Engineer: Which surface of this copper-binding protein from Pseudomonadota does the 80-residue minibinder cover?

Target: MKKILWLGLIGFLSMGLTGASVAQEPPVSATGVVQQVKPEQQKVKIDHDPIPALGWPAMSMYFRVKDKTVLEGVSPGDKVRFEMKKDAKGLAITRIEKAAK

Starting binder: GPSSKRASKEEPFKKLYRRIRELKAAGKLDEYEVFLGAFEGFIEAFEEDVAQNPNGPGAREEAELLEEFMRLFEELLEED

Co-folded model of the target and the binder:
């Protein structure tokens, strides 16, 4: 039941806002610790540090990834740096690197 | 520091919720869409955390907090 309501909100988001402009936004970099990886759903859960460029506080959230290859070699517990870009569906991670140490 | 578990959910929720309301009112639709996506990802992660520790310390309080966040978001969508 909760997921059905949430999917309705997602559908509402995609309905009208992406048609005017296809992502000319500069990439955004962030850091965090990977909590869960879902390659088949093209998602990764990251406990990320604040992202001042977006006005986002530190939080744990799922990020959409550009494609499954972004997640190759990424495991829970990894400290990472990652890059995000806005596309027609919103924000997506385009690149993940394991941080030193 | 505060109770790290509750603070780790309440603080980001409040910031996202406030910002979404401000962006909606200002008609900044591109940014609004990005913040809605962040909220979706945050709620999905929180829901998973609740499901993975249904009997752990604070599990009932976390589940109640999640329900409250979802209710407030639904009210936001009805506001305009």
């Amino acid at each position: 039941m909760k997921k059905i309501l949430w999917l309705g909100l997602i559908g509402f988001l995609s309905m009208g806002l992406t048609g005017a402009s296809v992502a000319q936004e500069p990439p955004v970099s962030a850091t965090g610790v990977v909590q869960q990886v879902k390659p088949e759903q093209q998602k990764v859960k990251i406990d990320h540090d604040p992202i001042p460029a977006l006005g986002w506080p530190a939080m744990s959230m799922y990020f959409r990834v550009k494609d499954k290859t972004v997640l190759e070699g990424v495991s829970p517990g990894d400290k990472v740096r990652f890059e995000m870009k806005k596309d027609a569906k919103g924000l997506a991670i385009t690149r993940i690197e394991k941080a030193a140490k | 520091g505060p109770s790290s578990k509750r603070a780790s959910k309440e603080e980001p929720f409040k910031k996202l919720y406030r910002r979404i309301r401000e962006l909606k009112a200002a008609g900044k639709l591109d940014e609004y869409e990005v913040f809605l996506g962040a909220f979706e990802g945050f709620i999905e992660a929180f829901e998973e955390d609740v499901a993975q520790n249904p009997n752990g310390p604070g599990a009932r309080e976390e589940a109640e907090l999640l329900e409250e966040f979802m209710r407030l978001f639904e009210e936001l969508l009805e506001e305009d």

Analyst: Mainly its second helix lies across target Trp56, Met59, Met61 and Tyr62, flanked by lysines; it also touches the target's greasy N-terminal segment. All structures and binding outcomes here are computed, not measured.

Engineer: The first trial is p.Glu48Ile. How well does it bind?

Analyst: Probably far less well than the start, our reference. Binder Glu48 forms salt bridges with target Lys38 and Lys45 and hydrogen-bonds to Tyr62. Isoleucine keeps only the packing against Tyr62, suggesting that the polar interactions matter.

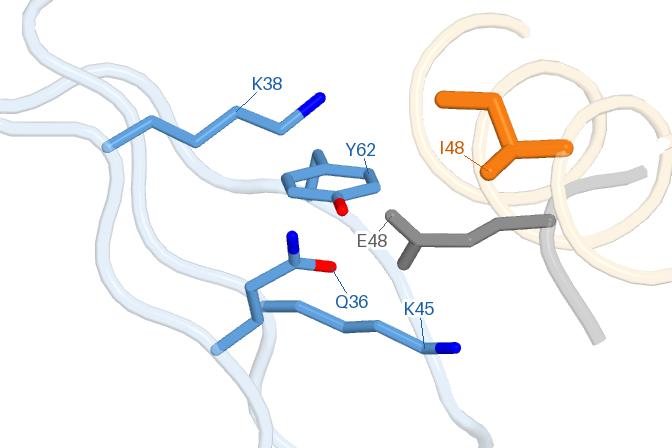
Binder p.Glu48Ile near target Lys38, Lys45 and Tyr62, with the old side chain gray, the new orange and the target blue. Only one of the repeated predictions is pictured each time, with dashes for its possible hydrogen bonds; the text follows the consensus of the predictions, so the two can differ.

Engineer: Will p.Leu16Ile/p.Glu33Arg/p.Asp49Pro engage the target more strongly?

Analyst: No, less strongly, by prediction. The binder shifts, and its Ile16 adds target Trp56, but Arg33 only grazes the surface and Pro49 loses the salt bridge to target Lys45. Proline can also disrupt helices, though no substitution is isolated.

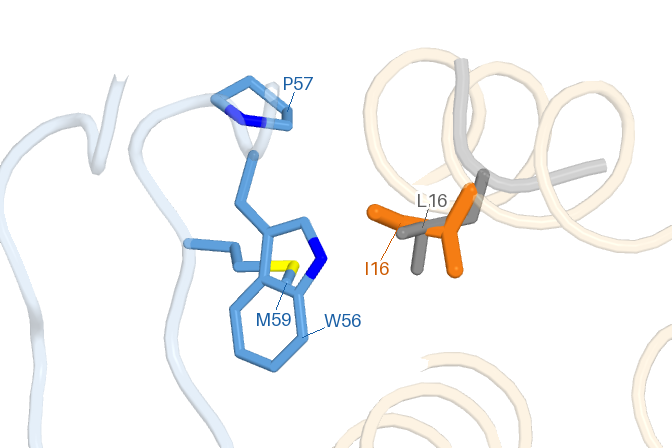
Binder p.Leu16Ile near target Trp56, Pro57 and Met59.

Engineer: Would p.Ser3Pro/p.Ser8Arg be worth keeping?

Analyst: Yes, predicted binding improves, and this becomes the reference. Neither position touches the target steadily, before or after, so the contacts don't explain the gain.

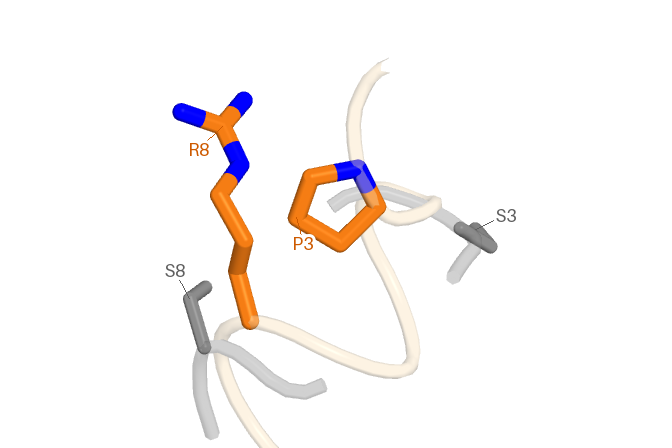
Binder p.Ser3Pro/p.Ser8Arg, with no target residue close enough to draw.

Engineer: Does p.Ala38Val/p.Glu40Tyr/p.Glu48Arg at least match the reference?

Analyst: No, it is predicted to fall far short, with no reliable placement. Valine may crowd the spot where binder Ala38 meets target Trp56 and Met61, and arginine may repel the lysines that binder Glu48 pairs with. Binder Glu40 has no steady contact to lose.

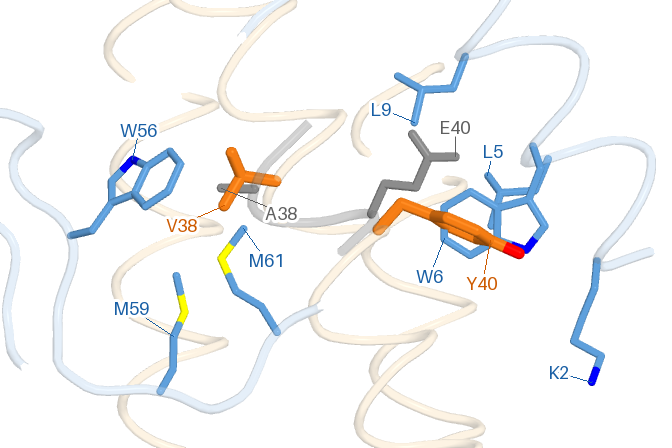
Binder p.Ala38Val/p.Glu40Tyr overlaid on the reference pose, near target Trp6, Trp56 and Met61.

Engineer: After p.Phe35Tyr/p.Glu40Gln, how well does it bind?

Analyst: Probably about as well, so the reference stays. Binder Tyr35 still packs against target Trp56 and adds a hydrogen bond to the target's Leu54 backbone; Gln40 remains unengaged. The pose shifts and binder Glu44 loses packing on target Lys43 and Tyr62, perhaps offsetting the new bond.

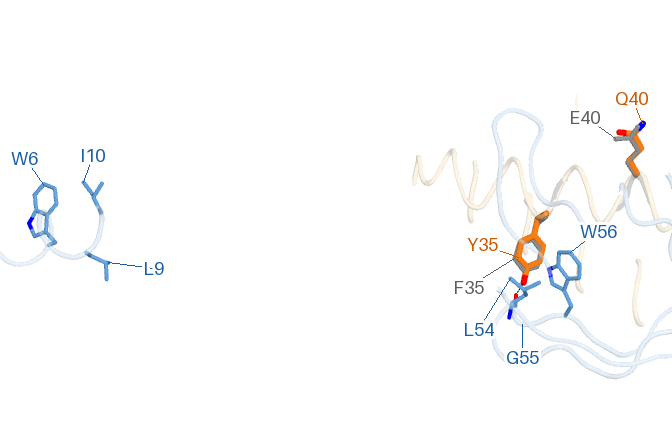
Binder p.Phe35Tyr/p.Glu40Gln with target Trp6, Leu54 and Trp56.

Engineer: Will p.Glu33Leu strengthen engagement?

Analyst: No, it is modelled as about equal. Either side chain only brushes the target around Gly90, leaving little for leucine to bury. Binder Val34 gains packing there, while Asp30 loses its salt bridge to target Lys86.

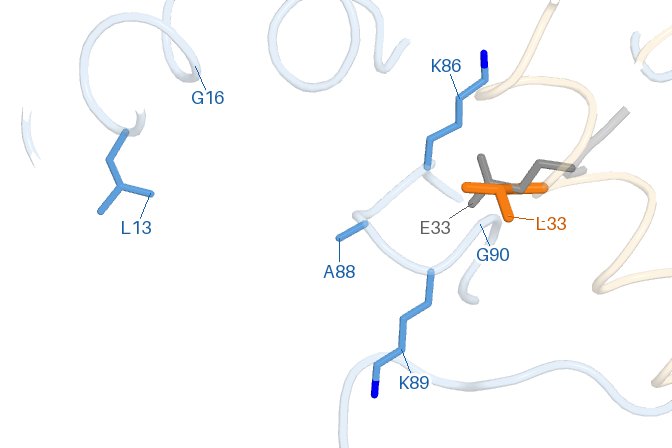
Binder p.Glu33Leu near target Lys86, Lys89 and Gly90.

Engineer: Is p.Asp30Glu worth adopting?

Analyst: Not especially; predicted binding barely changes. The longer acid keeps the salt bridge to target Lys86 and reaches Leu17 in a shifted pose. Either length appears to serve.

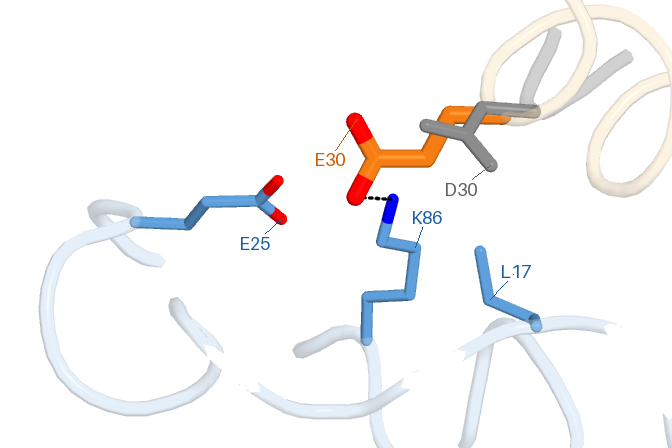
Binder p.Asp30Glu near target Leu17 and Lys86.

Engineer: I need something at least as good as the reference. Does p.Lys15Val qualify?

Analyst: Yes, it is predicted to surpass it, and becomes the new reference. Both side chains rest on target Pro57. A compact, uncharged group plausibly suits that nonpolar ring better, though the pose also moves.

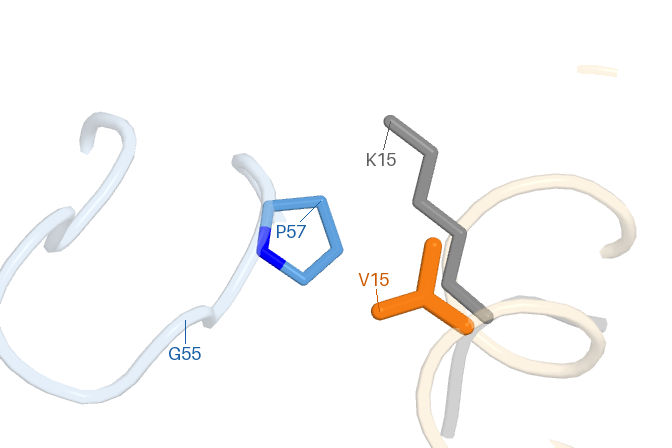
Binder p.Lys15Val near target Gly55 and Pro57.

Engineer: On this reference, how does p.Asp30Glu bind?

Analyst: Probably about as well as before. The salt bridge to target Lys86 survives, a backbone hydrogen bond to it disappears, and binder Phe35 picks up target Gly55. Aspartate stays.

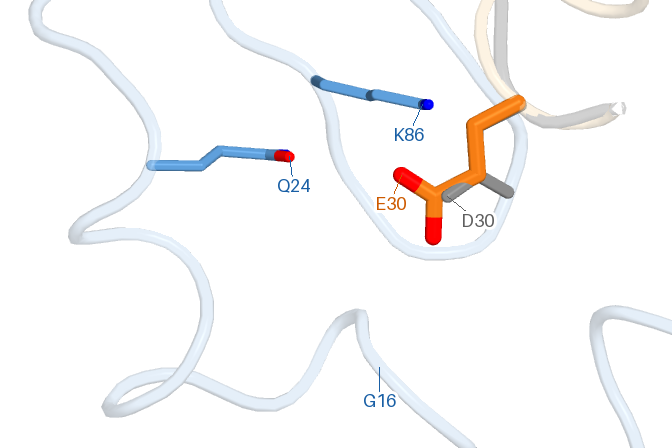
Binder p.Asp30Glu near target Lys86, with the old binder overlaid on the new pose.

Engineer: Will p.Pro12Ala/p.Phe35Trp/p.Ala51Arg engage more strongly?

Analyst: Yes, by prediction, and all three enter the reference. Binder Ala12 keeps the contact with target Met59 and may steady the first helix. The broader Trp35 ring covers target Gly55 as well as Trp56, and binder Arg8 now pairs with target Asp47. Binder Arg51 sits near the like charge of target Lys38, so not every substitution necessarily helps.

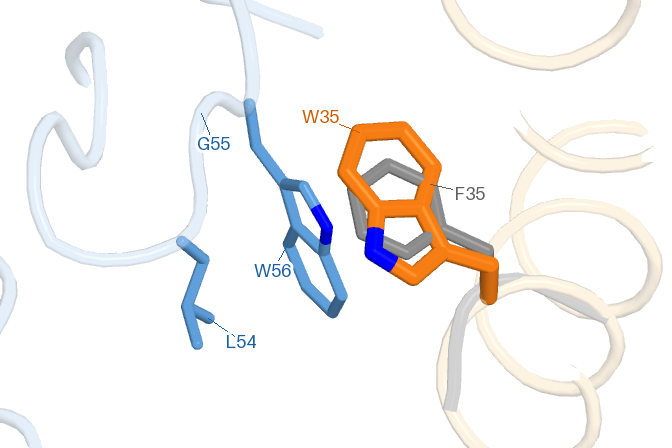
Binder p.Phe35Trp near target Leu54, Gly55 and Trp56.

Engineer: Would p.Val34Ile be worth keeping?

Analyst: Not especially; computed binding hardly moves. The extra carbon meets the same target residues, Lys86 and Leu91. The pose shifts, and binder Ala45 loses a backbone hydrogen bond to target Lys45.

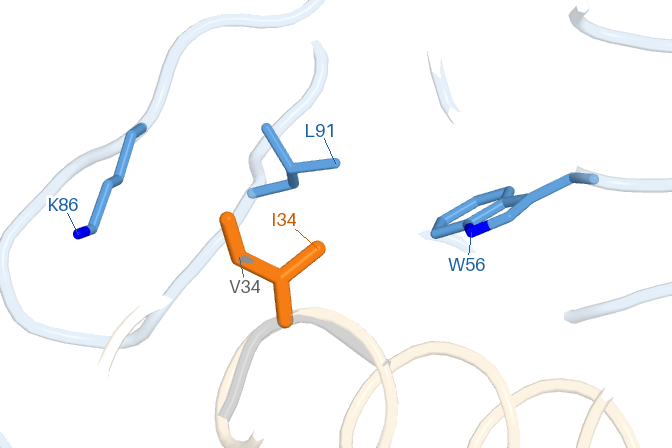
Binder p.Val34Ile near target Lys86 and Leu91, with the old binder overlaid on the new pose.

Engineer: Does p.Asp30Glu/p.Gly56Ala/p.Leu77Ile hold up against the reference?

Analyst: Yes, it is expected to match it, without replacing it. Binder Glu30 again pairs with target Lys86, while binder positions 56 and 77 have no steady target contact either way.

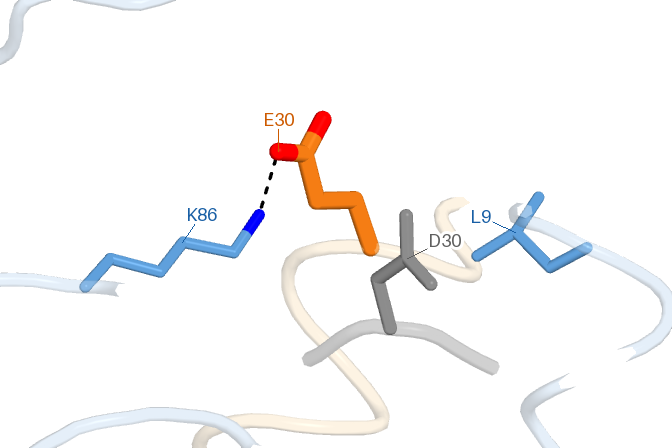
Binder p.Asp30Glu near target Leu9 and Lys86.

Engineer: After p.Val15Ala/p.Ala38Glu/p.Glu44Leu, how well does it bind?

Analyst: Probably far less well; no convincing pose emerges. Alanine offers target Pro57 less surface, glutamate would press a charge against target Trp56 and Met61, and leucine cannot form the salt bridge to target Lys43. Any of these could contribute.

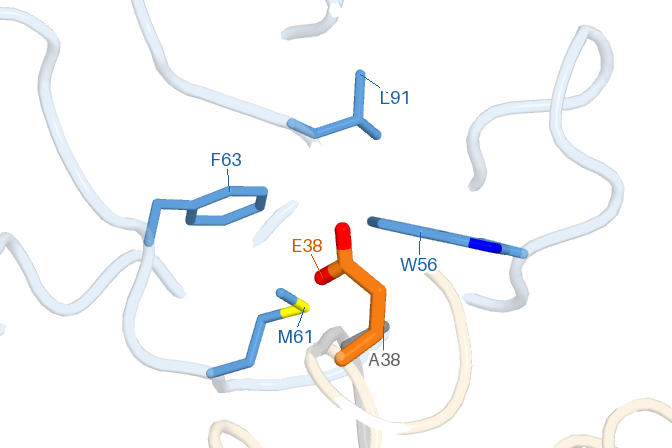
Binder p.Ala38Glu overlaid on the reference pose, near target Trp56, Met61 and Phe63.

Engineer: Will p.Glu64Ala make it engage more strongly?

Analyst: No, about as strongly, by prediction. This position in the binder's third helix has no steady target contact with either side chain.

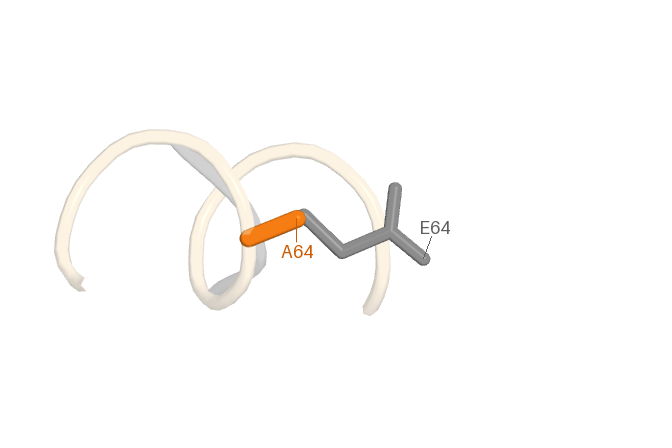
Binder p.Glu64Ala, with the old binder overlaid on the new pose and no target residue close enough to draw.

Engineer: Is p.Glu33Ile/p.Val34Ile worth adopting?

Analyst: Not especially; predicted binding is much the same. Binder Ile33 skims target Lys89 and Gly90, and Ile34 adds Gly90 to its packing. Extra grease at this edge seems to buy little.

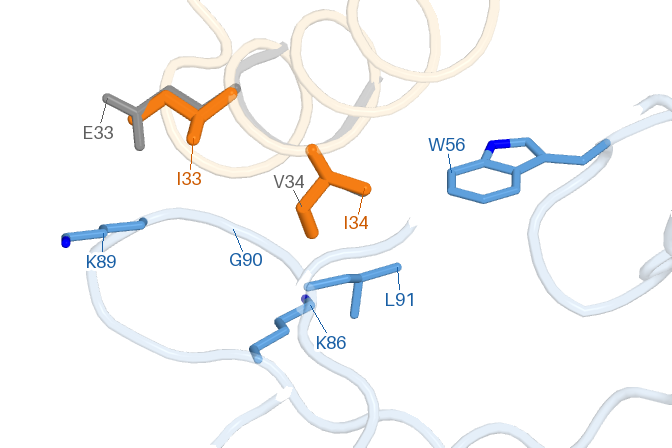
Binder p.Glu33Ile/p.Val34Ile near target Lys86, Gly90 and Leu91.

Engineer: Does p.Leu16Met/p.Val34Tyr/p.Asp49Glu at least equal the reference?

Analyst: No, it is predicted to fall far short. Binder Met16 still meets target Met59, but bulky Tyr34 trades target Leu91 for Leu54, and Glu49 loses the salt bridge to target Lys45 despite keeping its charge. Binder Ala38 also leaves target Met61. The blame cannot be divided.

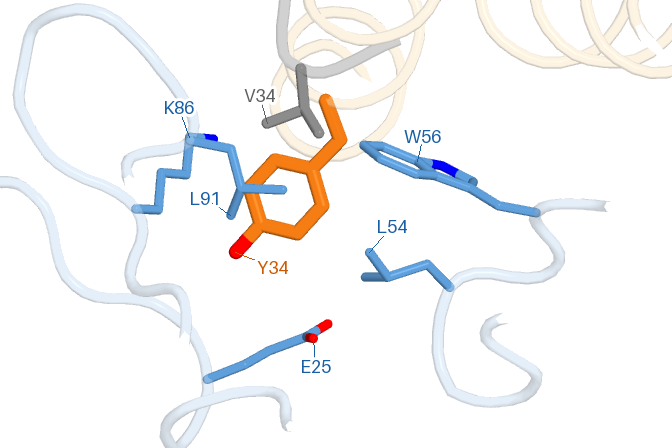
Binder p.Val34Tyr near target Leu54, Lys86 and Leu91.

Engineer: Which design comes out best?

Analyst: The one carrying p.Ser3Pro/p.Ser8Arg/p.Pro12Ala/p.Lys15Val/p.Phe35Trp/p.Ala51Arg. It is predicted to bind far better than the start, with a confidently modelled interface that no longer includes the target's N-terminal segment.

Final binder: GPPSKRARKEEAFKVLYRRIRELKAAGKLDEYEVWLGAFEGFIEAFEEDVRQNPNGPGAREEAELLEEFMRLFEELLEED

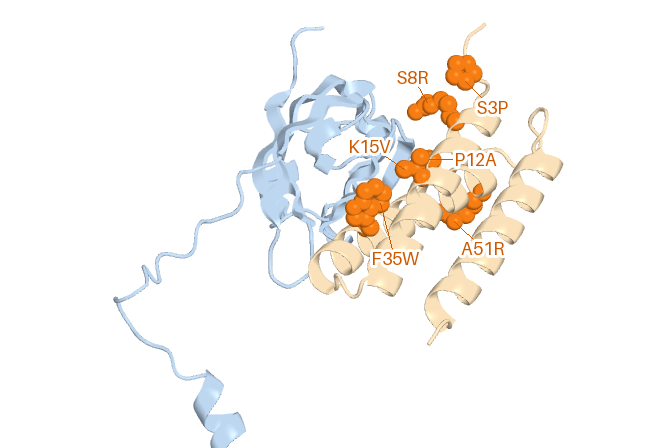
The final complex, target pale blue and binder pale orange, with side chains that differ from the start as orange spheres.

Engineer: So what does this target want?

Analyst: The predictions favor a nonpolar center edged with acids. Binder Ala12, Leu16 and Phe42 cover target Met59, Val15 rests on target Pro57, and an aromatic at 35 meets target Trp56. Small residues line the binder's second helix: Ala38 and Ala45 against target Met61, and Gly41 sharing a backbone hydrogen bond with target Tyr62. Valine or isoleucine suits binder position 34.

Among the acids, binder Glu48 has the clearest support, bridging target Lys38 and Lys45. Binder Glu44, Asp49 and either acid at 30 pair with target Lys43, Lys45 and Lys86, respectively, while binder Arg8 meets target Asp47.

Above all, the predictions argue against losing the acid at binder position 48. They also caution against enlarging 38, placing tyrosine at 34, or replacing Leu16, Glu44 or Asp49, though those substitutions appear only in combinations.